The target is a bacterial toxin of the RelE/ParE family, part of a type II toxin-antitoxin system.

Target sequence: MKIIYKDTFVERFEKQLKYIAKNNPKSARKLKSELLQRIKSIPENPYLFRKSIYFENDSIRDLVHKGYTIVFRIHENQIELFGFIRFQEKPTD

The starting binder is a nanobody: QVQLQESGGGLVQPGGSLRLSCAASGSISSMLSVGWYRQPPGKQREWVATILGEDNTEYADSVKGRFAISRDNAKNTVYLQMNDLKPEDTAVYYCNAERLLDESWGQGTQVTVSS

The predicted pose of the binder on its target:
Amino acid sequence: MKIIYKDTFVERFEKQLKYIAKNNPKSARKLKSELLQRIKSIPENPYLFRKSIYFENDSIRDLVHKGYTIVFRIHENQIELFGFIRFQEKPTD
Amino acid sequence: QVQLQESGGGLVQPGGSLRLSCAASGSISSMLSVGWYRQPPGKQREWVATILGEDNTEYADSVKGRFAISRDNAKNTVYLQMNDLKPEDTAVYYCNAERLLDESWGQGTQVTVSS
Repeated sequence: MKIIYKDTFVERFEKQLKYIAKNNPKSARKLKSELLQRIKSIPENPYLFRKSIYFENDSIRDLVHKGYTIVFRIHENQIELFGFIRFQEKPTD
Repeated sequence: QVQLQESGGGLVQPGGSLRLSCAASGSISSMLSVGWYRQPPGKQREWVATILGEDNTEYADSVKGRFAISRDNAKNTVYLQMNDLKPEDTAVYYCNAERLLDESWGQGTQVTVSS
């Protein structure tokens, strides 16, 4: 299975990494490494990931990691990463 | 991939200064990181300095306080200002630029610090 990285995923992830790096460059490097490693494991068993809570489509799945969600689509011989979502904390802070 | 070309190397006496430049064929403001590495004669390539994200700069202990990395996004150029140069700074200096999914290296520029 081939992994396709859509611009909407790449740009959002890069933006978050740059944001974290302003004050915590070690955390930015760690997040990049850990998420990329988990992404590379998706093709082994893509249907083991939960059905996406954002879409009504069994072929769209979520990879959840430390408050981040990567949304991907399973399509024939491809894994398409198109979403990157950060869980927001309480809005009063 | 972005293409990178270093310049500004040369022969300098101990205590001298040089400024290296790295011209990029594309936008460096979109990169996750840009940086400099060096390979001393007969040794492995070693890290020198990095800009991570917008303006987080980091330096190897051996150059901290003597070297300064900077960039000019409008010119798509990365700089390494090297002051108080020592013979152990003799190396081929390489520019590096990294995106989430790829990285680019220049061909290198020779810096020689010798009496």

The site is mostly helical, running from target Phe9 to Leu36, with Tyr5 on a strand. It mixes hydrophobic residues with the charged Glu14, Lys18, Lys22, Arg29 and Lys32. Numbering is sequential along each chain and follows no antibody scheme. All structures and binding effects are computed, not measured, and may be mistaken. Each mutant is compared with the parent sequence, the best design so far.

## Mutant 1

Q: Is p.Leu100Trp predicted to improve on the parent sequence?

A: No, it is a large step backward. In the binder's CDR3, Leu100 nestles among target Val10, Phe13, Glu14, Lys32 and Leu36 and makes a backbone hydrogen bond to Glu14. With tryptophan, no reliable complex emerges, perhaps because the double ring is too bulky.

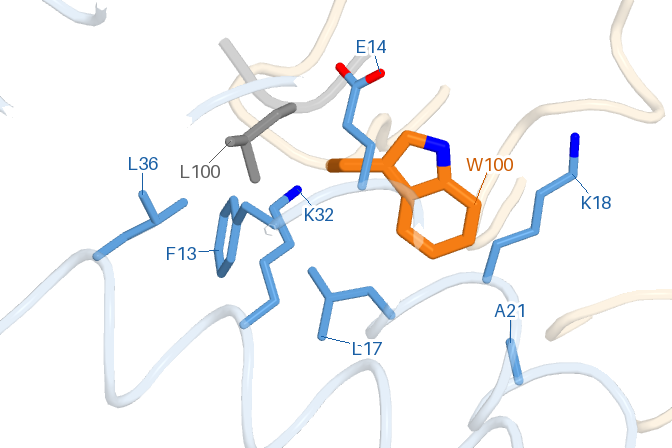
The p.Leu100Trp site, with the old side chain gray, the new one orange, and target residues including Phe13, Glu14 and Leu36 blue. The close-ups each come from a single predicted structure, whose polar contacts are dashed; the text counts only contacts that most of the models share.

## Mutant 2

Q: Is p.Ser30Asp + p.Gly53Ala a weaker or stronger partner for the target?

A: Stronger, by prediction, and both mutations join the parent sequence. In CDR1, Ser30 only grazes target Lys18, whereas Asp30 makes a backbone hydrogen bond to it. In CDR2, Ala53 grazes Lys18 as glycine does. Binder Glu54 and Asn56 gain contacts with target Lys22, while Leu52 leaves target Ala21 and Asn56 leaves target Pro25. An acid may suit the nearby lysine, but neither mutation can be credited alone.

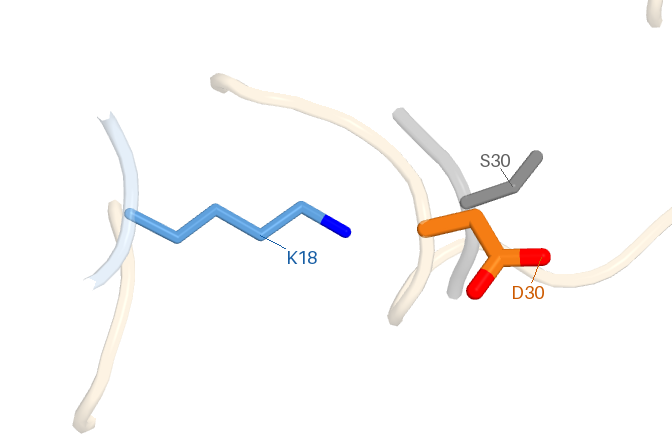
The p.Ser30Asp mutation with target Lys18.

## Mutant 3

Q: Before I order p.Leu52Met + p.Arg99Leu, does it hurt binding?

A: Yes, predicted binding suffers badly. In the parent sequence, Leu52 rests on target Pro25 and Arg99 forms a salt bridge with target Glu14. The mutant cannot be placed with confidence. Losing the charge pair is a plausible cause, though methionine may contribute.

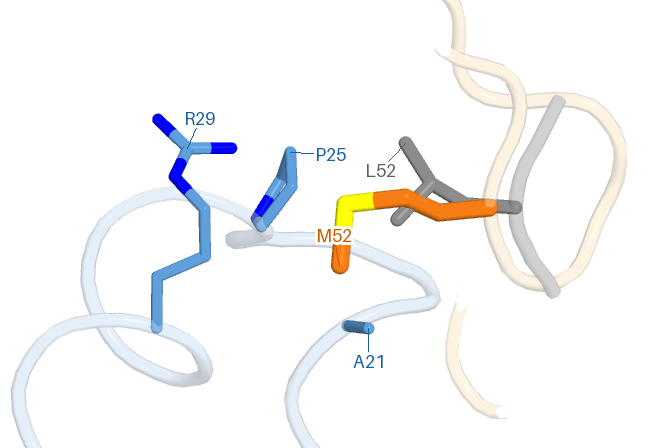
The p.Leu52Met mutation with target Ala21, Pro25 and Arg29.

## Mutant 4

Q: Would the nanobody bind better or worse after p.Leu52Phe + p.Leu100Gly?

A: Far worse, the prediction says, with no dependable bound structure. Glycine has no side chain to fill Leu100's place among target Val10, Phe13 and Leu36. That could explain the result, leaving the effect of phenylalanine near target Pro25 unknown.

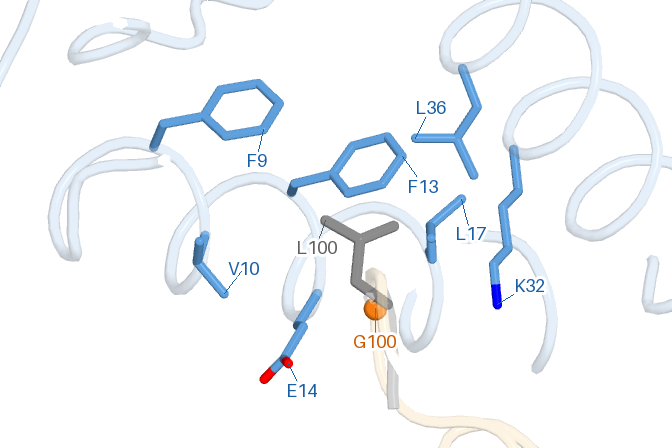
The p.Leu100Gly mutation with target Val10, Phe13 and Leu36.

## Mutant 5

Q: Is p.Leu32Ile + p.Leu100Phe harmful or helpful?

A: Very harmful, as modelled. The parent's CDR1 Leu32 lies against target Glu14, Leu17, Lys18 and Lys32, beside the patch that Leu100 covers. Both replacements are hydrophobic, yet no convincing complex forms, suggesting that shape matters at one or both positions.

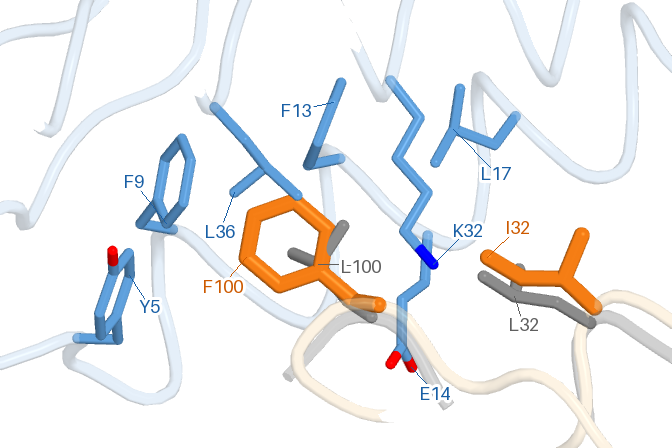
The p.Leu32Ile + p.Leu100Phe pair with target Phe13, Glu14, Leu17 and Lys32.

## Mutant 6

Q: Is p.Leu52Tyr predicted to be an improvement?

A: Yes, a large one, and it is carried forward. Leu52 touches only target Pro25, while tyrosine spans Ala21 and Pro25 and hydrogen-bonds to Arg29. Its ring seems to cover the small nonpolar residues while its hydroxyl reaches a polar partner. Binder Asn56 also settles against target Lys22.

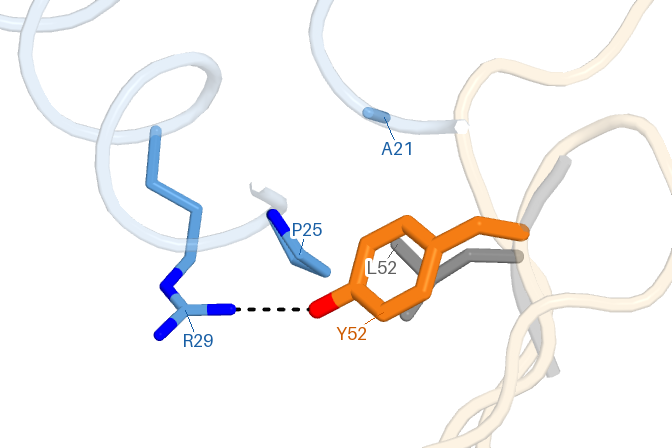
The p.Leu52Tyr mutation with target Ala21, Pro25 and Arg29.

## Mutant 7

Q: Does p.Glu54Gly + p.Asn56Val make a weaker or stronger partner?

A: Stronger, as computed, and both mutations are kept. Gly54 gives up most of Glu54's contact with target Lys22. Val56 loses Asn56's hydrogen bonds to the target backbone at Ala21 and Lys22, but stays against Lys22 and adds Pro25. Binder Ala53 now meets Lys22 too. Nonpolar contact may suit this stretch, though the two mutations' effects cannot be separated.

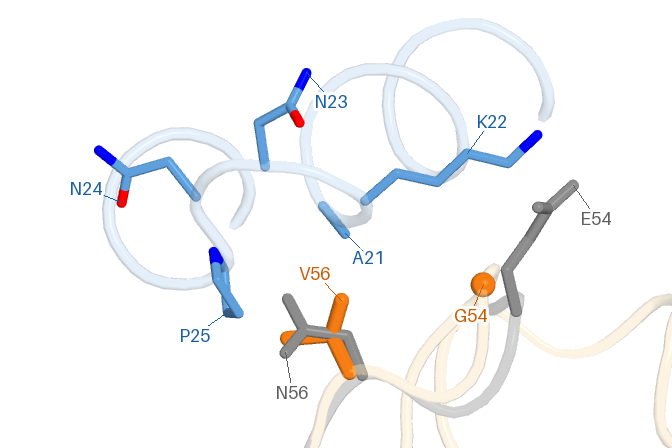
The p.Glu54Gly + p.Asn56Val pair with target Ala21, Lys22 and Pro25.

## Mutant 8

Q: Before p.Glu58Tyr + p.Glu98Gln goes on the order sheet, does it hurt binding?

A: Yes, modelled binding drops sharply. Salt bridges vanish between binder Glu58 and target Arg29, and between binder Glu98 and target Lys32. Tyr58 still touches target Pro25, but other CDR2 packing loosens. Binder Asp30 gains a salt bridge to target Lys18, apparently too little to replace the lost charge pairing.

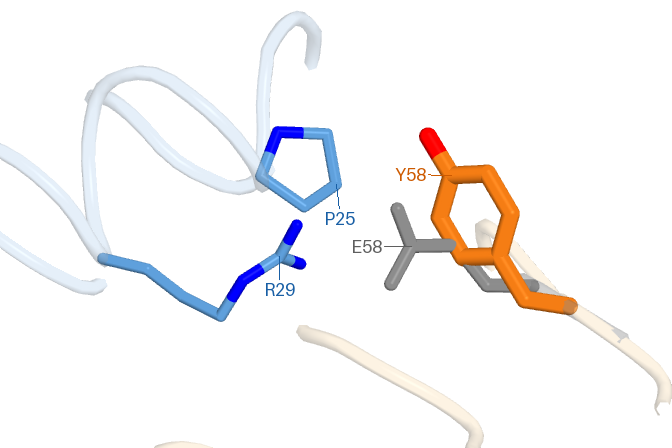
The p.Glu58Tyr mutation with target Pro25 and Arg29.

## Mutant 9

Q: Would binding be better or worse after p.Ala53Asn + p.Leu100Arg?

A: Much worse, by prediction. Arg100 forms salt bridges with target Asp7 and Glu11 but abandons Phe13, Lys32 and Leu36. Asn53 keeps target Lys18 and loses Lys22, while binder Ser29 and Arg99 lose their bonds to the target. New charge pairs seem a poor substitute for leucine's hydrophobic fit.

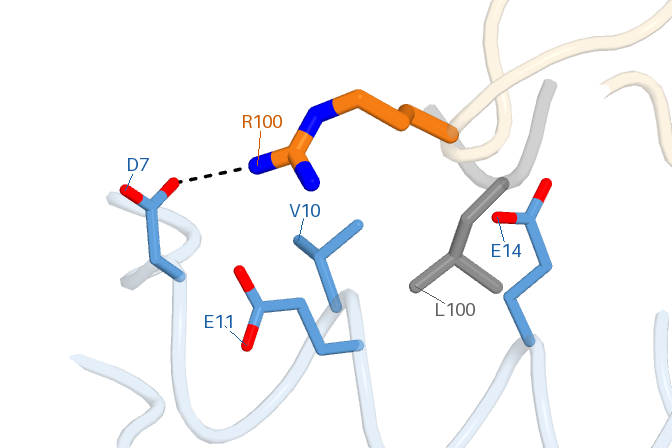
The p.Leu100Arg mutation, with the old binder laid onto the new pose, beside target Asp7, Val10, Glu11 and Glu14.

## Mutant 10

Q: Is p.Leu32Ile + p.Tyr52Asn harmful or helpful?

A: Markedly harmful, as computed. Ile32 only skims the target where leucine presses on Glu14, Leu17 and Lys32. Asn52 hydrogen-bonds to the backbone of target Ala21, but lacks tyrosine's packing and its bond to Arg29. Either loss could account for the decline.

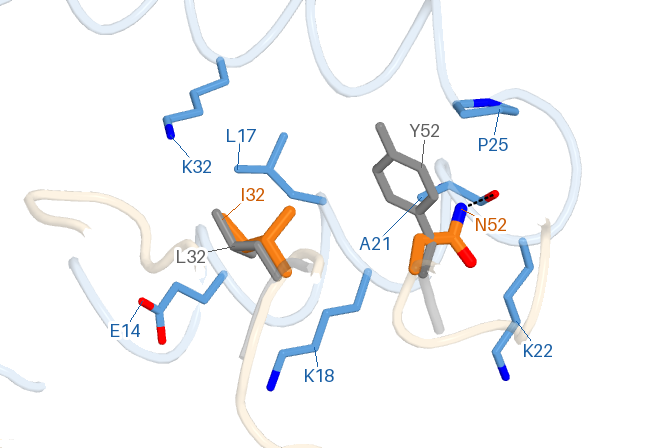
The p.Leu32Ile + p.Tyr52Asn pair with target Glu14, Leu17, Ala21 and Pro25.

## Mutant 11

Q: Is p.Ser29Leu + p.Asp30Ala expected to improve on the parent sequence?

A: No, it is roughly equal, and the parent stays. Leu29 keeps serine's backbone hydrogen bond to target Lys18. Ala30 makes one too, where Asp30 by now only brushes the target. Backbone bonds need no particular side chain, which may explain the tolerance.

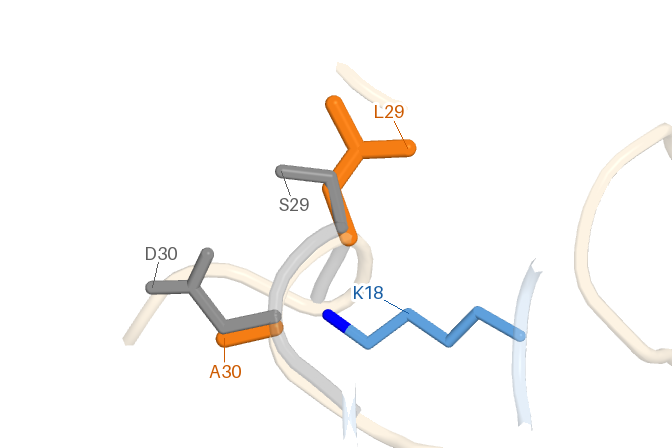
The p.Ser29Leu + p.Asp30Ala pair with target Lys18.

## Mutant 12

Q: Is p.Asp30Arg a weaker or stronger partner?

A: Neither, by prediction, so it is not kept. Asp30 lightly touches target Glu14 and Lys18, and Arg30 merely grazes Lys18. The position seems too peripheral for even a charge reversal to matter.

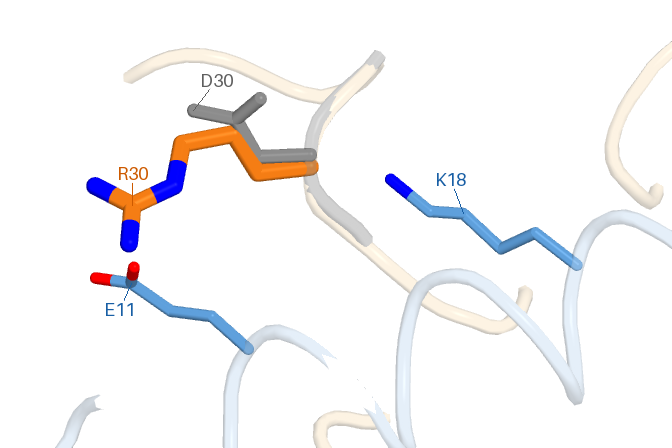
The p.Asp30Arg mutation with target Glu11 and Lys18.

## Mutant 13

Q: Before I order p.Leu100Val, does it hurt binding?

A: Yes, predicted binding suffers greatly. Valine keeps the contacts with target Phe13 and Glu14 but loses Val10, Lys32 and Leu36. It is probably too short to fill the space, and a new backbone hydrogen bond from binder Arg99 to target Lys32 does not compensate.

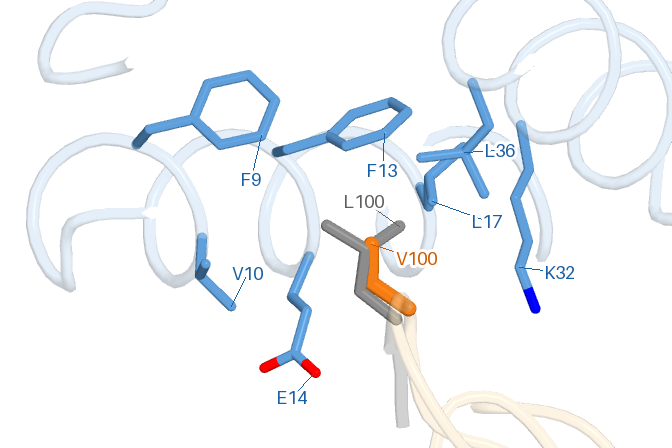
The p.Leu100Val mutation with target Val10, Phe13, Lys32 and Leu36.

## Mutant 14

Q: Would the nanobody bind better or worse after p.Tyr52Arg?

A: Far worse, as modelled. Tyrosine's packing on target Ala21 and Pro25 disappears, as does its hydrogen bond to Arg29. The new arginine lies against target Arg29, where the positive charges probably repel.

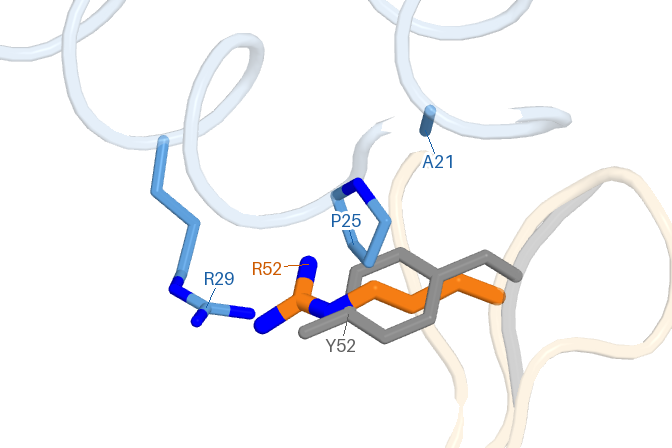
The p.Tyr52Arg mutation with target Ala21, Pro25 and Arg29.

## Mutant 15

Q: Is p.Leu32Gln + p.Val56Glu harmful or helpful?

A: Very harmful, by prediction, and no trustworthy complex emerges. In the parent sequence, Leu32 covers target Glu14, Leu17 and Lys32, and Val56 covers target Lys22 and Pro25. Polar side chains are costly to bury, which may be the trouble at either position.

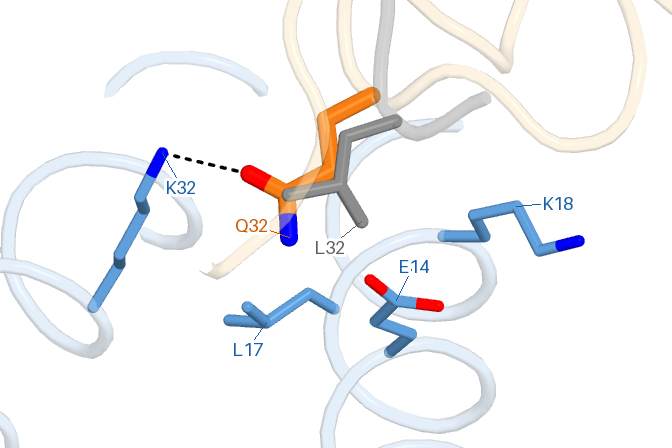
The p.Leu32Gln mutation with target Glu14, Leu17, Lys18 and Lys32.

## Mutant 16

Q: Is p.Gly54Trp + p.Leu100Ala predicted to be an improvement?

A: No, it is a major setback. Trp54 gains packing against target Lys22, while binder Ala53 loses it. Ala100 falls short of target Val10, Lys32 and Leu36, as valine does, so the shortened side chain is the likelier cause.

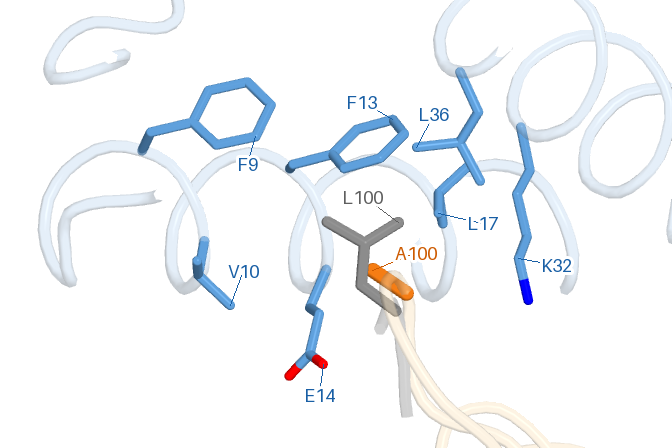
The p.Leu100Ala mutation with target Val10, Phe13, Lys32 and Leu36.

## What the target wants

The best design carries p.Ser30Asp + p.Leu52Tyr + p.Gly53Ala + p.Glu54Gly + p.Asn56Val. Its interface is confidently modelled, and it is predicted to bind far better than the starting nanobody.

Its sequence: QVQLQESGGGLVQPGGSLRLSCAASGSISDMLSVGWYRQPPGKQREWVATIYAGDVTEYADSVKGRFAISRDNAKNTVYLQMNDLKPEDTAVYYCNAERLLDESWGQGTQVTVSS

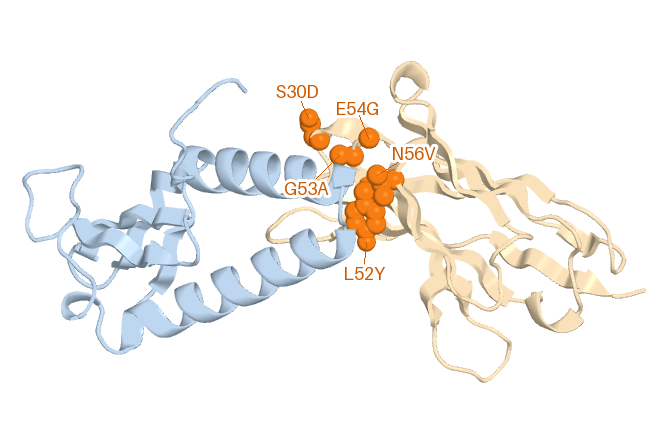
The whole final complex, with the target pale blue, the binder pale orange and the changed side chains as orange spheres.

The predictions favor leucine at binder position 100, fitted among target Val10, Phe13 and Leu36. Tryptophan and valine each fare much worse alone, as does every combination that replaces this leucine. They also favor tyrosine at 52, which covers target Ala21 and Pro25 and hydrogen-bonds to Arg29.

Paired mutations give less direct support to binder Leu32 against target Leu17, and to compact nonpolar residues at binder positions 53 and 56 beside target Lys22. The same holds for binder Glu58, Glu98 and Arg99, which pair with target Arg29, Lys32 and Glu14 respectively. Binder positions 29 and 30 appear tolerant. The predictions argue against resizing Leu100, placing a positive charge beside target Arg29, making the hydrophobic contacts polar, or removing the salt bridges.